The target is a bacterial DNA ligase D 3'-phosphoesterase domain-containing protein: MGLKEYRRKRDFAKTPEPDGAAPAAPPRATKAKAQAAGASAAASEAAFVVQKHQASHLHYDFRLEAQGVLISWAVPKGPSLDPGQKRLAVRTEDHPLDYGDFEGTIPEGQYGGGTVMLWDFGAVRYDADQAAVAAAIDGRKAIAFELRGRKLAGRWRLVPFNTAGEKARNWLLIKSRDDAARDQGDILAEAPDSARTGRSLEQIAAANESWSHPETSYGD

The starting binder is a nanobody: QVQLQESGGGLVQAGGSLRLSCTYSGQISSIFILGWFRQAPGKERETVATIGRGSGSAQYADAVKGRFTISRDNAKDTVYLEMNSLKPEDTAVYYCASLSIYTTTTEYDNWGQGTQVTVSS

Structure prediction before any mutation:
Amino acid sequence: MGLKEYRRKRDFAKTPEPDGAAPAAPPRATKAKAQAAGASAAASEAAFVVQKHQASHLHYDFRLEAQGVLISWAVPKGPSLDPGQKRLAVRTEDHPLDYGDFEGTIPEGQYGGGTVMLWDFGAVRYDADQAAVAAAIDGRKAIAFELRGRKLAGRWRLVPFNTAGEKARNWLLIKSRDDAARDQGDILAEAPDSARTGRSLEQIAAANESWSHPETSYGD
Amino acid sequence: QVQLQESGGGLVQAGGSLRLSCTYSGQISSIFILGWFRQAPGKERETVATIGRGSGSAQYADAVKGRFTISRDNAKDTVYLEMNSLKPEDTAVYYCASLSIYTTTTEYDNWGQGTQVTVSS
């Protein structure tokens, strides 16, 4: 699910989405190097983003920075602050870091077409170093982390389920019980607009802002 | 904490060009989005252009689209505003600002001192 899969799924002649630095973006650091460093490493911090995407259906992309990429899940119903609401999170390809602040329109008919909003962003704090976090995700082991976003806060977990077959990519995004949890209301309805610009999906679509890479016309 | 310092302001005739620079320092890994803002006398401060970490992440106010370009050079820890086809209504104090991943507000949390741009007819 690395950057090669991201690039393969994007026809960069037809899409404005960022390309993850076309030459030589190396794969993630090897597990051996990361594990050697992790013997002395404590908690680490990085960025998280949540992109609200209106395609044929509305969904949310939940992304965690680790090892120089955005490890990503599609969350069809979006995150919930209610610990009792376990939200499906489907593991998708890693995305380049540069994509994490994207807000704009991808032409219909392109892979990933539709309107994208940067719905939330901020710091994520992991309980281990980033290499250990990435290795846990690759090994389909649950991870726990803290979010400090504009909308999402407190402790969260990503927990794999259905360990075989085509559903092996299925995880659950779960709010842990803490002071940021609540069992009433819906953060998606209460704070629907961009954390970057304050715009609604309709306003972003109307602005007709297609992303393009400086060296190409197809958006990276 | 992030420190921002603007430079490059001055007096220019209408139709001219000017390049503003903003050097950022301190906790620069915390910077998620950088922006240029302006405030003319008697008016509210307004967004001119913003840029994130990604290529193609620039956004512009309608009044400056096609004339201004924001760019970011992380090797020099500097964000630029290239201003072309300047008009008298572009006269303002221009501010550089940053939005941190560590704060929980949507307001820009670090601001420079500003640099005056004056466009004469």

The target's site combines a hydrophobic patch around Val49 and Phe121 with acidic Asp101 and basic Arg150 and Arg196. Below, residues are the nanobody's unless called the target's, and numbering is sequential along each chain, not by an antibody scheme. Each mutant is compared with its parent, the best design so far. All structures and binding effects are computed, and only experiments could confirm them.

## Mutant 1

Gly52, in CDR2, grazes target Asp101 and Arg196. Does Gly52 to Arg cost any predicted binding?

Yes, a great deal. The mutant cannot be placed reliably on the target, perhaps because arginine needs room that glycine does not.

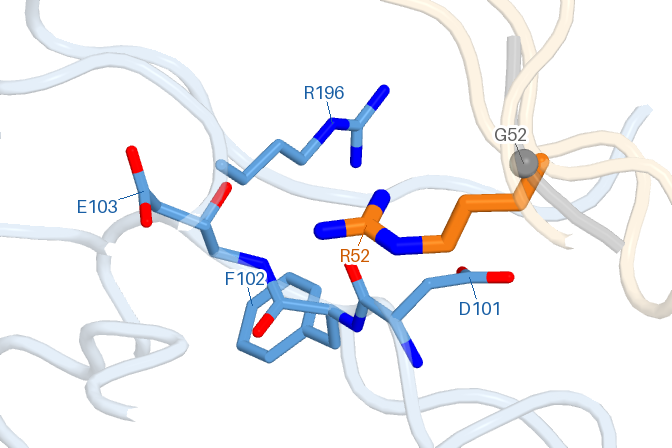
Gly52 to Arg, overlaid on the parent's pose (old residue gray, new orange), with target Asp101, Phe102, Glu103 and Arg196 in blue. Each close-up shows one of several predicted models, with close polar atoms joined by dashes; the discussion ignores those that don't recur across predictions.

## Mutant 2

While Gly52 lies near target Asp101, the backbone of CDR3's Ser100 hydrogen-bonds to target Arg150. Up, down or flat: predicted binding after Gly52 to Gln and Ser100 to Gly?

Far down, with no dependable bound structure. Crowding at 52 or a floppier CDR3 could be responsible.

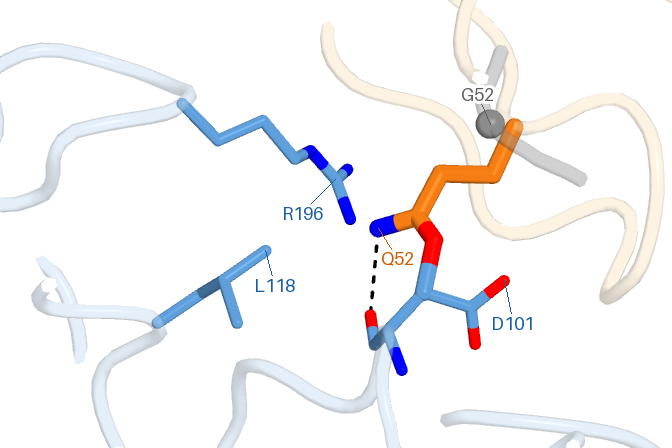
Gly52 to Gln, with target Asp101, Leu118 and Arg196.

## Mutant 3

Thr50 hydrogen-bonds to target Arg196, and Ser55 brushes the target around Asp98 and Trp211. Which way does computed affinity move with Thr50 to Val and Ser55 to Tyr?

Steeply downward, leaving the binding geometry uncertain. Valine lacks threonine's hydroxyl and tyrosine is much bulkier than serine, so either might be the cause.

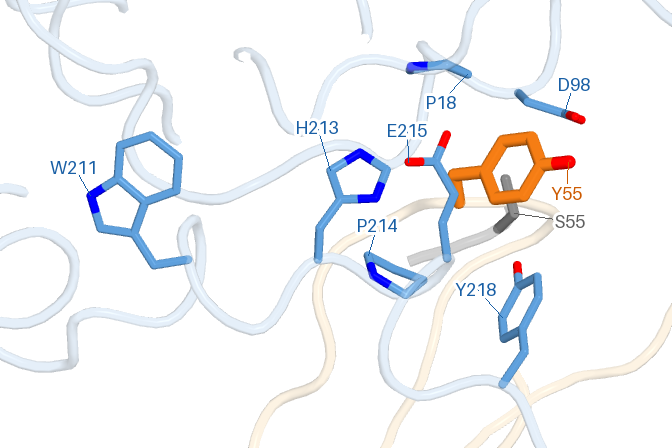
Ser55 to Tyr, with target Asp98, Trp211, His213 and Pro214.

## Mutant 4

Leu99 rests against target Phe121. Does Leu99 to Gly strengthen or weaken the modelled complex?

It weakens it greatly, and no convincing arrangement emerges. Deleting the side chain probably uncovers part of the hydrophobic patch.

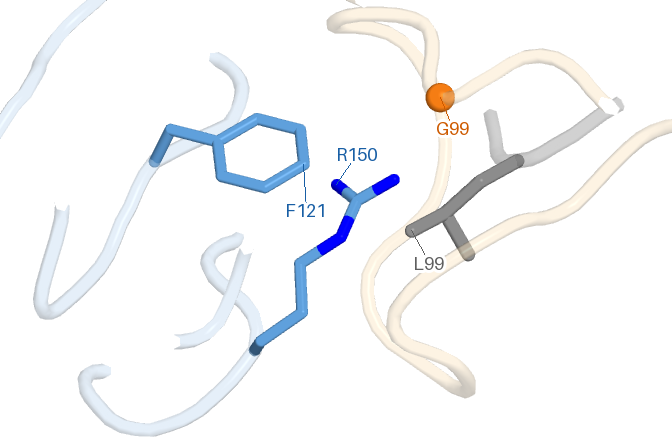
Leu99 to Gly, with target Phe121 and Arg150.

## Mutant 5

Ser100 bonds to target Arg150, while Ile101 lies on target Gly122 and pairs backbones with target Ala123. Do Ser100 to Asp and Ile101 to His cost any predicted binding?

Yes, heavily. The new contacts are unresolved, but a charge and a polar ring may sit poorly against this nonpolar stretch of strand.

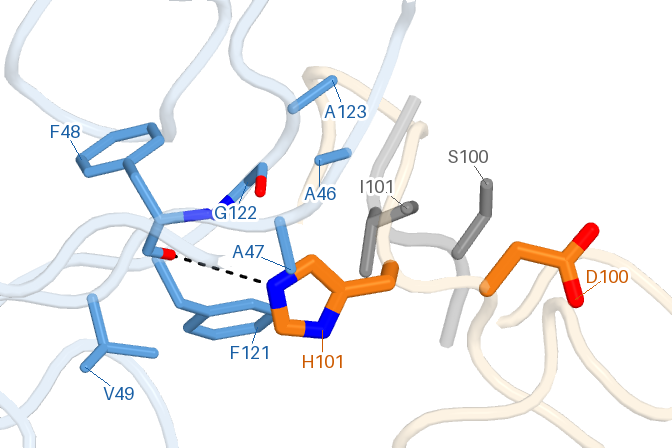
Ser100 to Asp and Ile101 to His, with target Ala47, Phe121, Gly122 and Ala123.

## Mutant 6

Gly56 skims target Trp211 and Ser212, and Ser57 makes a backbone hydrogen bond to target Arg196. Is expected binding up, down or flat after Gly56 to Ser and Ser57 to Lys?

Sharply down. Ser56 grazes target Pro16, and Lys57 trades the backbone bond for contact with target Glu209. Although Ile101 gains target Ala47, Thr50 loses its bond to target Arg196 and Lys65 its salt bridge to target Glu209. The looser hold on the arginine is a plausible cause.

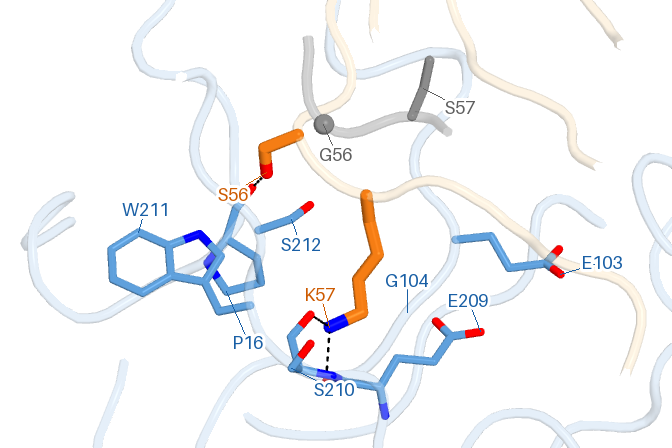
Gly56 to Ser and Ser57 to Lys, with target Pro16, Glu209 and Trp211.

## Mutant 7

Ile33, in CDR1, leans on target Arg196, and Thr104 on target Gly149. Where does predicted affinity go with Ile33 to Leu and Thr104 to Val?

Upward, and this mutant becomes the parent. Leu33 keeps the arginine contact, while Val104 only brushes target Arg148 through Arg150. Ile101 reaches target Ala47, and Lys65 loses its salt bridge. Packing may improve, but neither change can be credited alone.

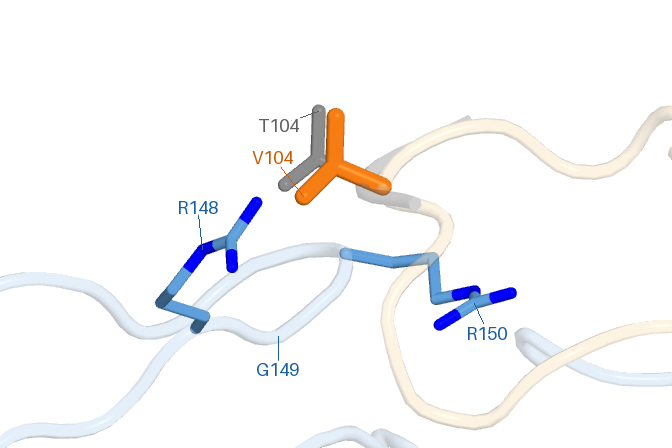
Thr104 to Val, with target Arg148, Gly149 and Arg150.

## Mutant 8

Gly52 scarcely meets target Asp101 and Arg196, and Leu99 covers target Phe121. Do Gly52 to Thr and Leu99 to Phe strengthen or weaken the predicted complex?

They weaken it severely. Thr52 hydrogen-bonds to target Asp101 and Phe99 adds target Arg150, but the nanobody shifts. Ser55 gains bonds, while Phe32, Arg53 and Gln59 lose contacts with target Val49, Asp101 and Glu103, respectively. The added bulk seems to displace more useful interactions than it creates.

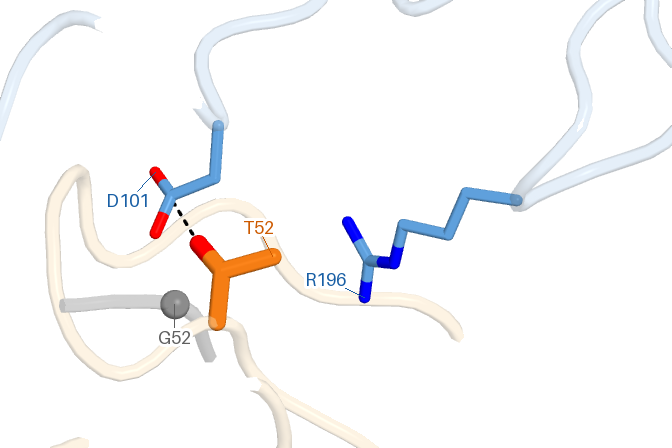
Gly52 to Thr, with target Asp101 and Arg196.

## Mutant 9

Phe32 nestles among target Val49, Asp101, Leu118 and Phe121. Does Phe32 to Leu cost any computed binding?

Yes, the loss is large. Of those partners, Leu32 keeps only Phe121. Tyr102 also leaves target Ala123, though Gln59 gains target Thr197. Leucine probably cannot span the patch.

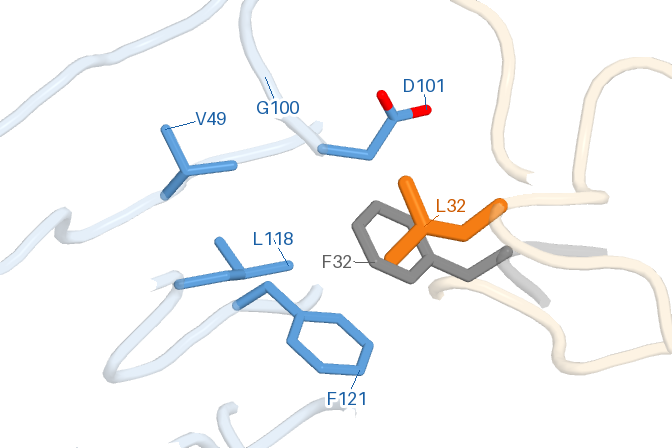
Phe32 to Leu, with target Val49, Asp101, Leu118 and Phe121.

## Mutant 10

The parent has Phe32 on that patch and Thr50 bonded to target Arg196. Up, down or flat: predicted binding after Phe32 to Leu and Thr50 to Lys?

Far down, without a trustworthy placement. Leu32 is already harmful alone, and lysine near the target's arginine may add repulsion.

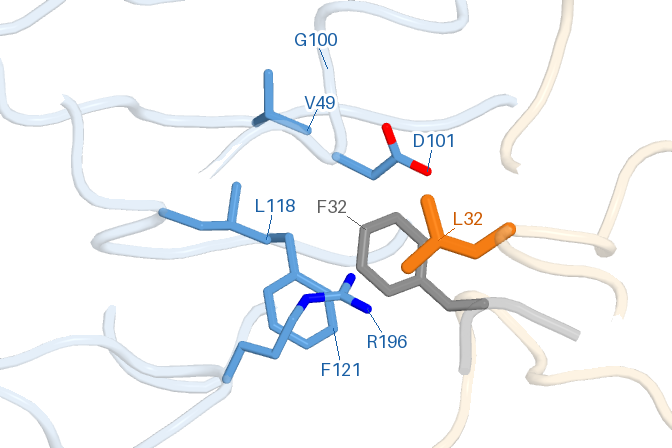
Phe32 to Leu, with target Val49, Phe121 and Arg196.

## Mutant 11

Gly54 hydrogen-bonds through its backbone to target Asp101. Which direction does modelled affinity move with Gly54 to Arg?

Upward, so Arg54 is carried forward. It keeps that bond, lies along target Leu97 and Asp98, and forms a salt bridge with target Glu65. Ser55 gains bonds to target Asp98 and Asp101, although Thr50 and Gln59 lose theirs to target Arg196 and Arg199. A long, positive side chain likely suits these acidic surroundings.

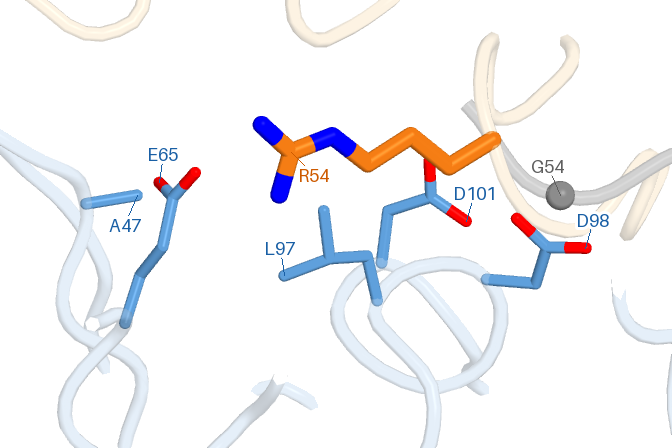
Gly54 to Arg, with target Glu65, Leu97, Asp98 and Asp101.

## Mutant 12

Val104 now touches target Arg148, and Thr105's backbone bonds to target Arg150. Do Val104 to Thr and Thr105 to Ser strengthen or weaken the computed complex?

They strengthen it, giving a new parent with the original Thr104 restored. Both local contacts persist, so they do not explain the gain. It may arise farther away: Thr50 regains target Arg196, Gln59 meets target Glu209, and Ser55 exchanges target Phe102 for target Trp211.

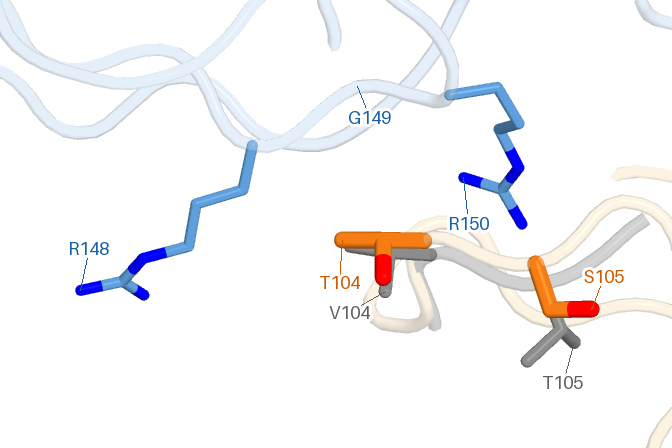
Val104 to Thr and Thr105 to Ser, with target Arg148, Gly149 and Arg150.

## Mutant 13

Phe32 still occupies the target's hydrophobic patch. Does Phe32 to Arg cost any expected binding?

Yes, a lot. Arg32 touches target Asp101 and Phe121 and bonds to the backbone of target Gly100, but Ser100 and Ile101 lose their backbone bonds to the target. A charge in this greasy spot may unseat CDR3.

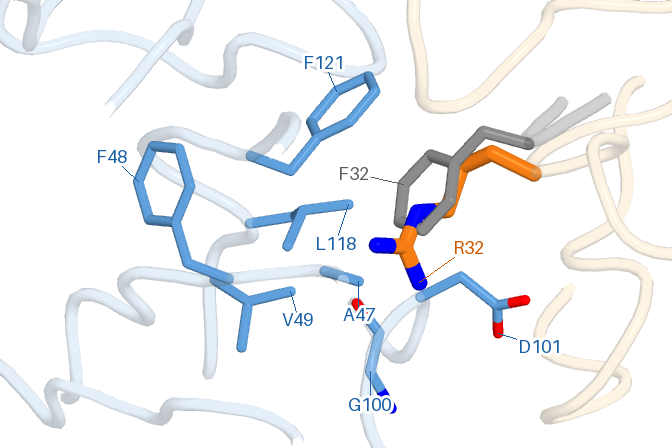
Phe32 to Arg, with target Gly100, Asp101 and Phe121.

## Mutant 14

Gly56 now has no lasting target contact, and Thr104 rests on target Arg148. Is predicted binding up, down or flat after Gly56 to Ala and Thr104 to Ser?

Down. Ala56 grazes target Asp101, Trp211 and Pro214, and Ser104 only skims target Arg148 through Arg150. Losing either glycine's flexibility or threonine's methyl group could account for it.

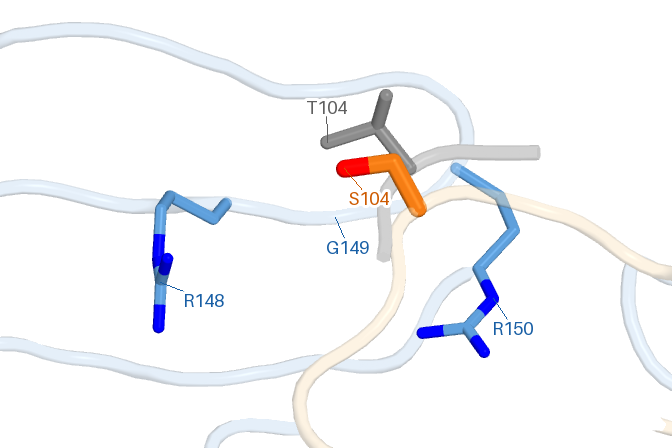
Thr104 to Ser, with target Arg148, Gly149 and Arg150.

## Mutant 15

Gly52 remains in faint contact with target Asp101 and Arg196. Which way does computed affinity move with Gly52 to Ile?

Far downward. Ile52 presses against both, but target Asp101 loses its contact with Phe32 and its bonds to the Arg53 and Arg54 backbones. The side chain apparently wedges the loop away.

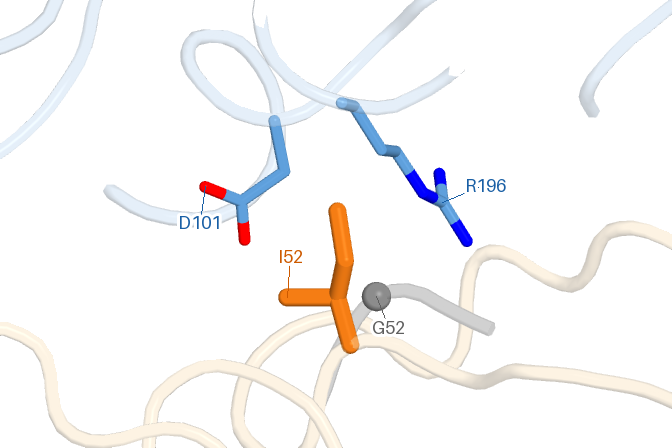
Gly52 to Ile, with target Asp101 and Arg196.

## Mutant 16

Tyr102 lies against target Ala123. Does Tyr102 to Gly strengthen or weaken the modelled complex?

Neither, to any clear degree, and the parent stays. Gly102 makes a backbone bond to target Arg148, while Phe32 loses target Leu118. The ring may contribute little, or the new bond may compensate.

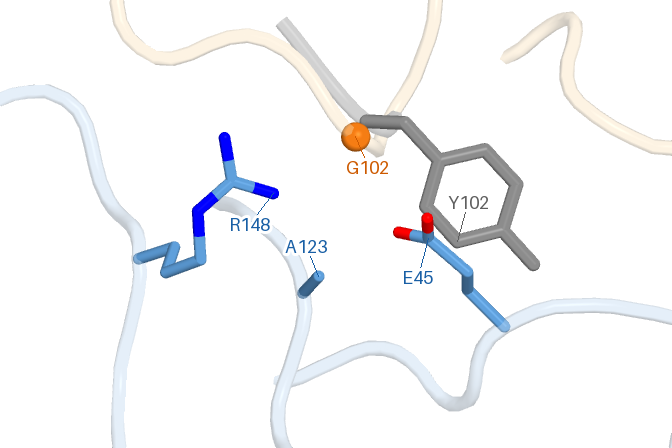
Tyr102 to Gly, with target Glu45, Ala123 and Arg148.

## Mutant 17

Phe32 contacts target Val49, Asp101, Leu118 and Phe121. Does Phe32 to Met cost any predicted binding?

No, it roughly holds, and the parent is kept. Met32 retains target Asp101 and Phe121, and Ser55 picks up target Phe102. Arg32 touches the same pair, so that alone is no explanation. Methionine may cope because it is longer than leucine and, unlike arginine, nonpolar.

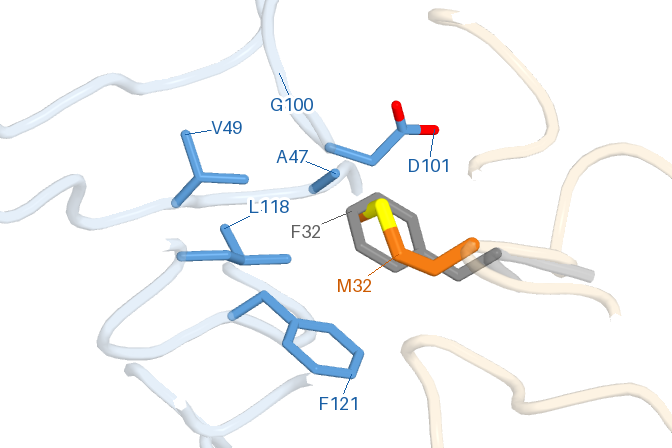
Phe32 to Met, with target Val49, Asp101, Leu118 and Phe121.

## The resulting design

The best design is mutant 12: QVQLQESGGGLVQAGGSLRLSCTYSGQISSIFLLGWFRQAPGKERETVATIGRRSGSAQYADAVKGRFTISRDNAKDTVYLEMNSLKPEDTAVYYCASLSIYTTSTEYDNWGQGTQVTVSS

It carries Ile33 to Leu, Gly54 to Arg and Thr105 to Ser, and is predicted to bind far better than the start, through a confidently modelled interface.

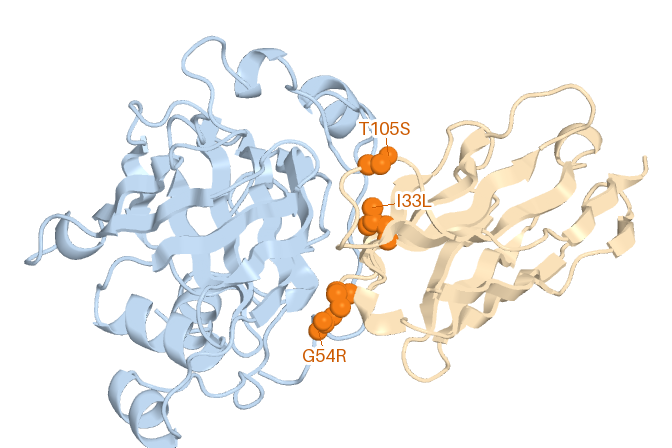
The final complex, with the target pale blue, the nanobody pale orange and the changed side chains as orange spheres.

The predictions favor nonpolar cover around target Phe121: phenylalanine or methionine at 32, alongside Leu99 and Ile101. Near target Asp101, they favor glycine at 52, which appears to let the backbone of residues 53 to 55 come close, and arginine at 54, although its salt bridge is not evident in the final model. Leu33 and the small hydroxyl-bearing Thr50 and Ser57 hold target Arg196. Ser100, Thr103 and Ser105 hold target Arg150 mainly through backbone bonds, while the Tyr102 ring seems dispensable.

They disfavor every side chain tried at 52, leucine or arginine at 32, and glycine at 99. Replacements at 50, 55, 56, 57, 100 and 101 also fare poorly, but appear only in paired changes, so their individual costs are unknown.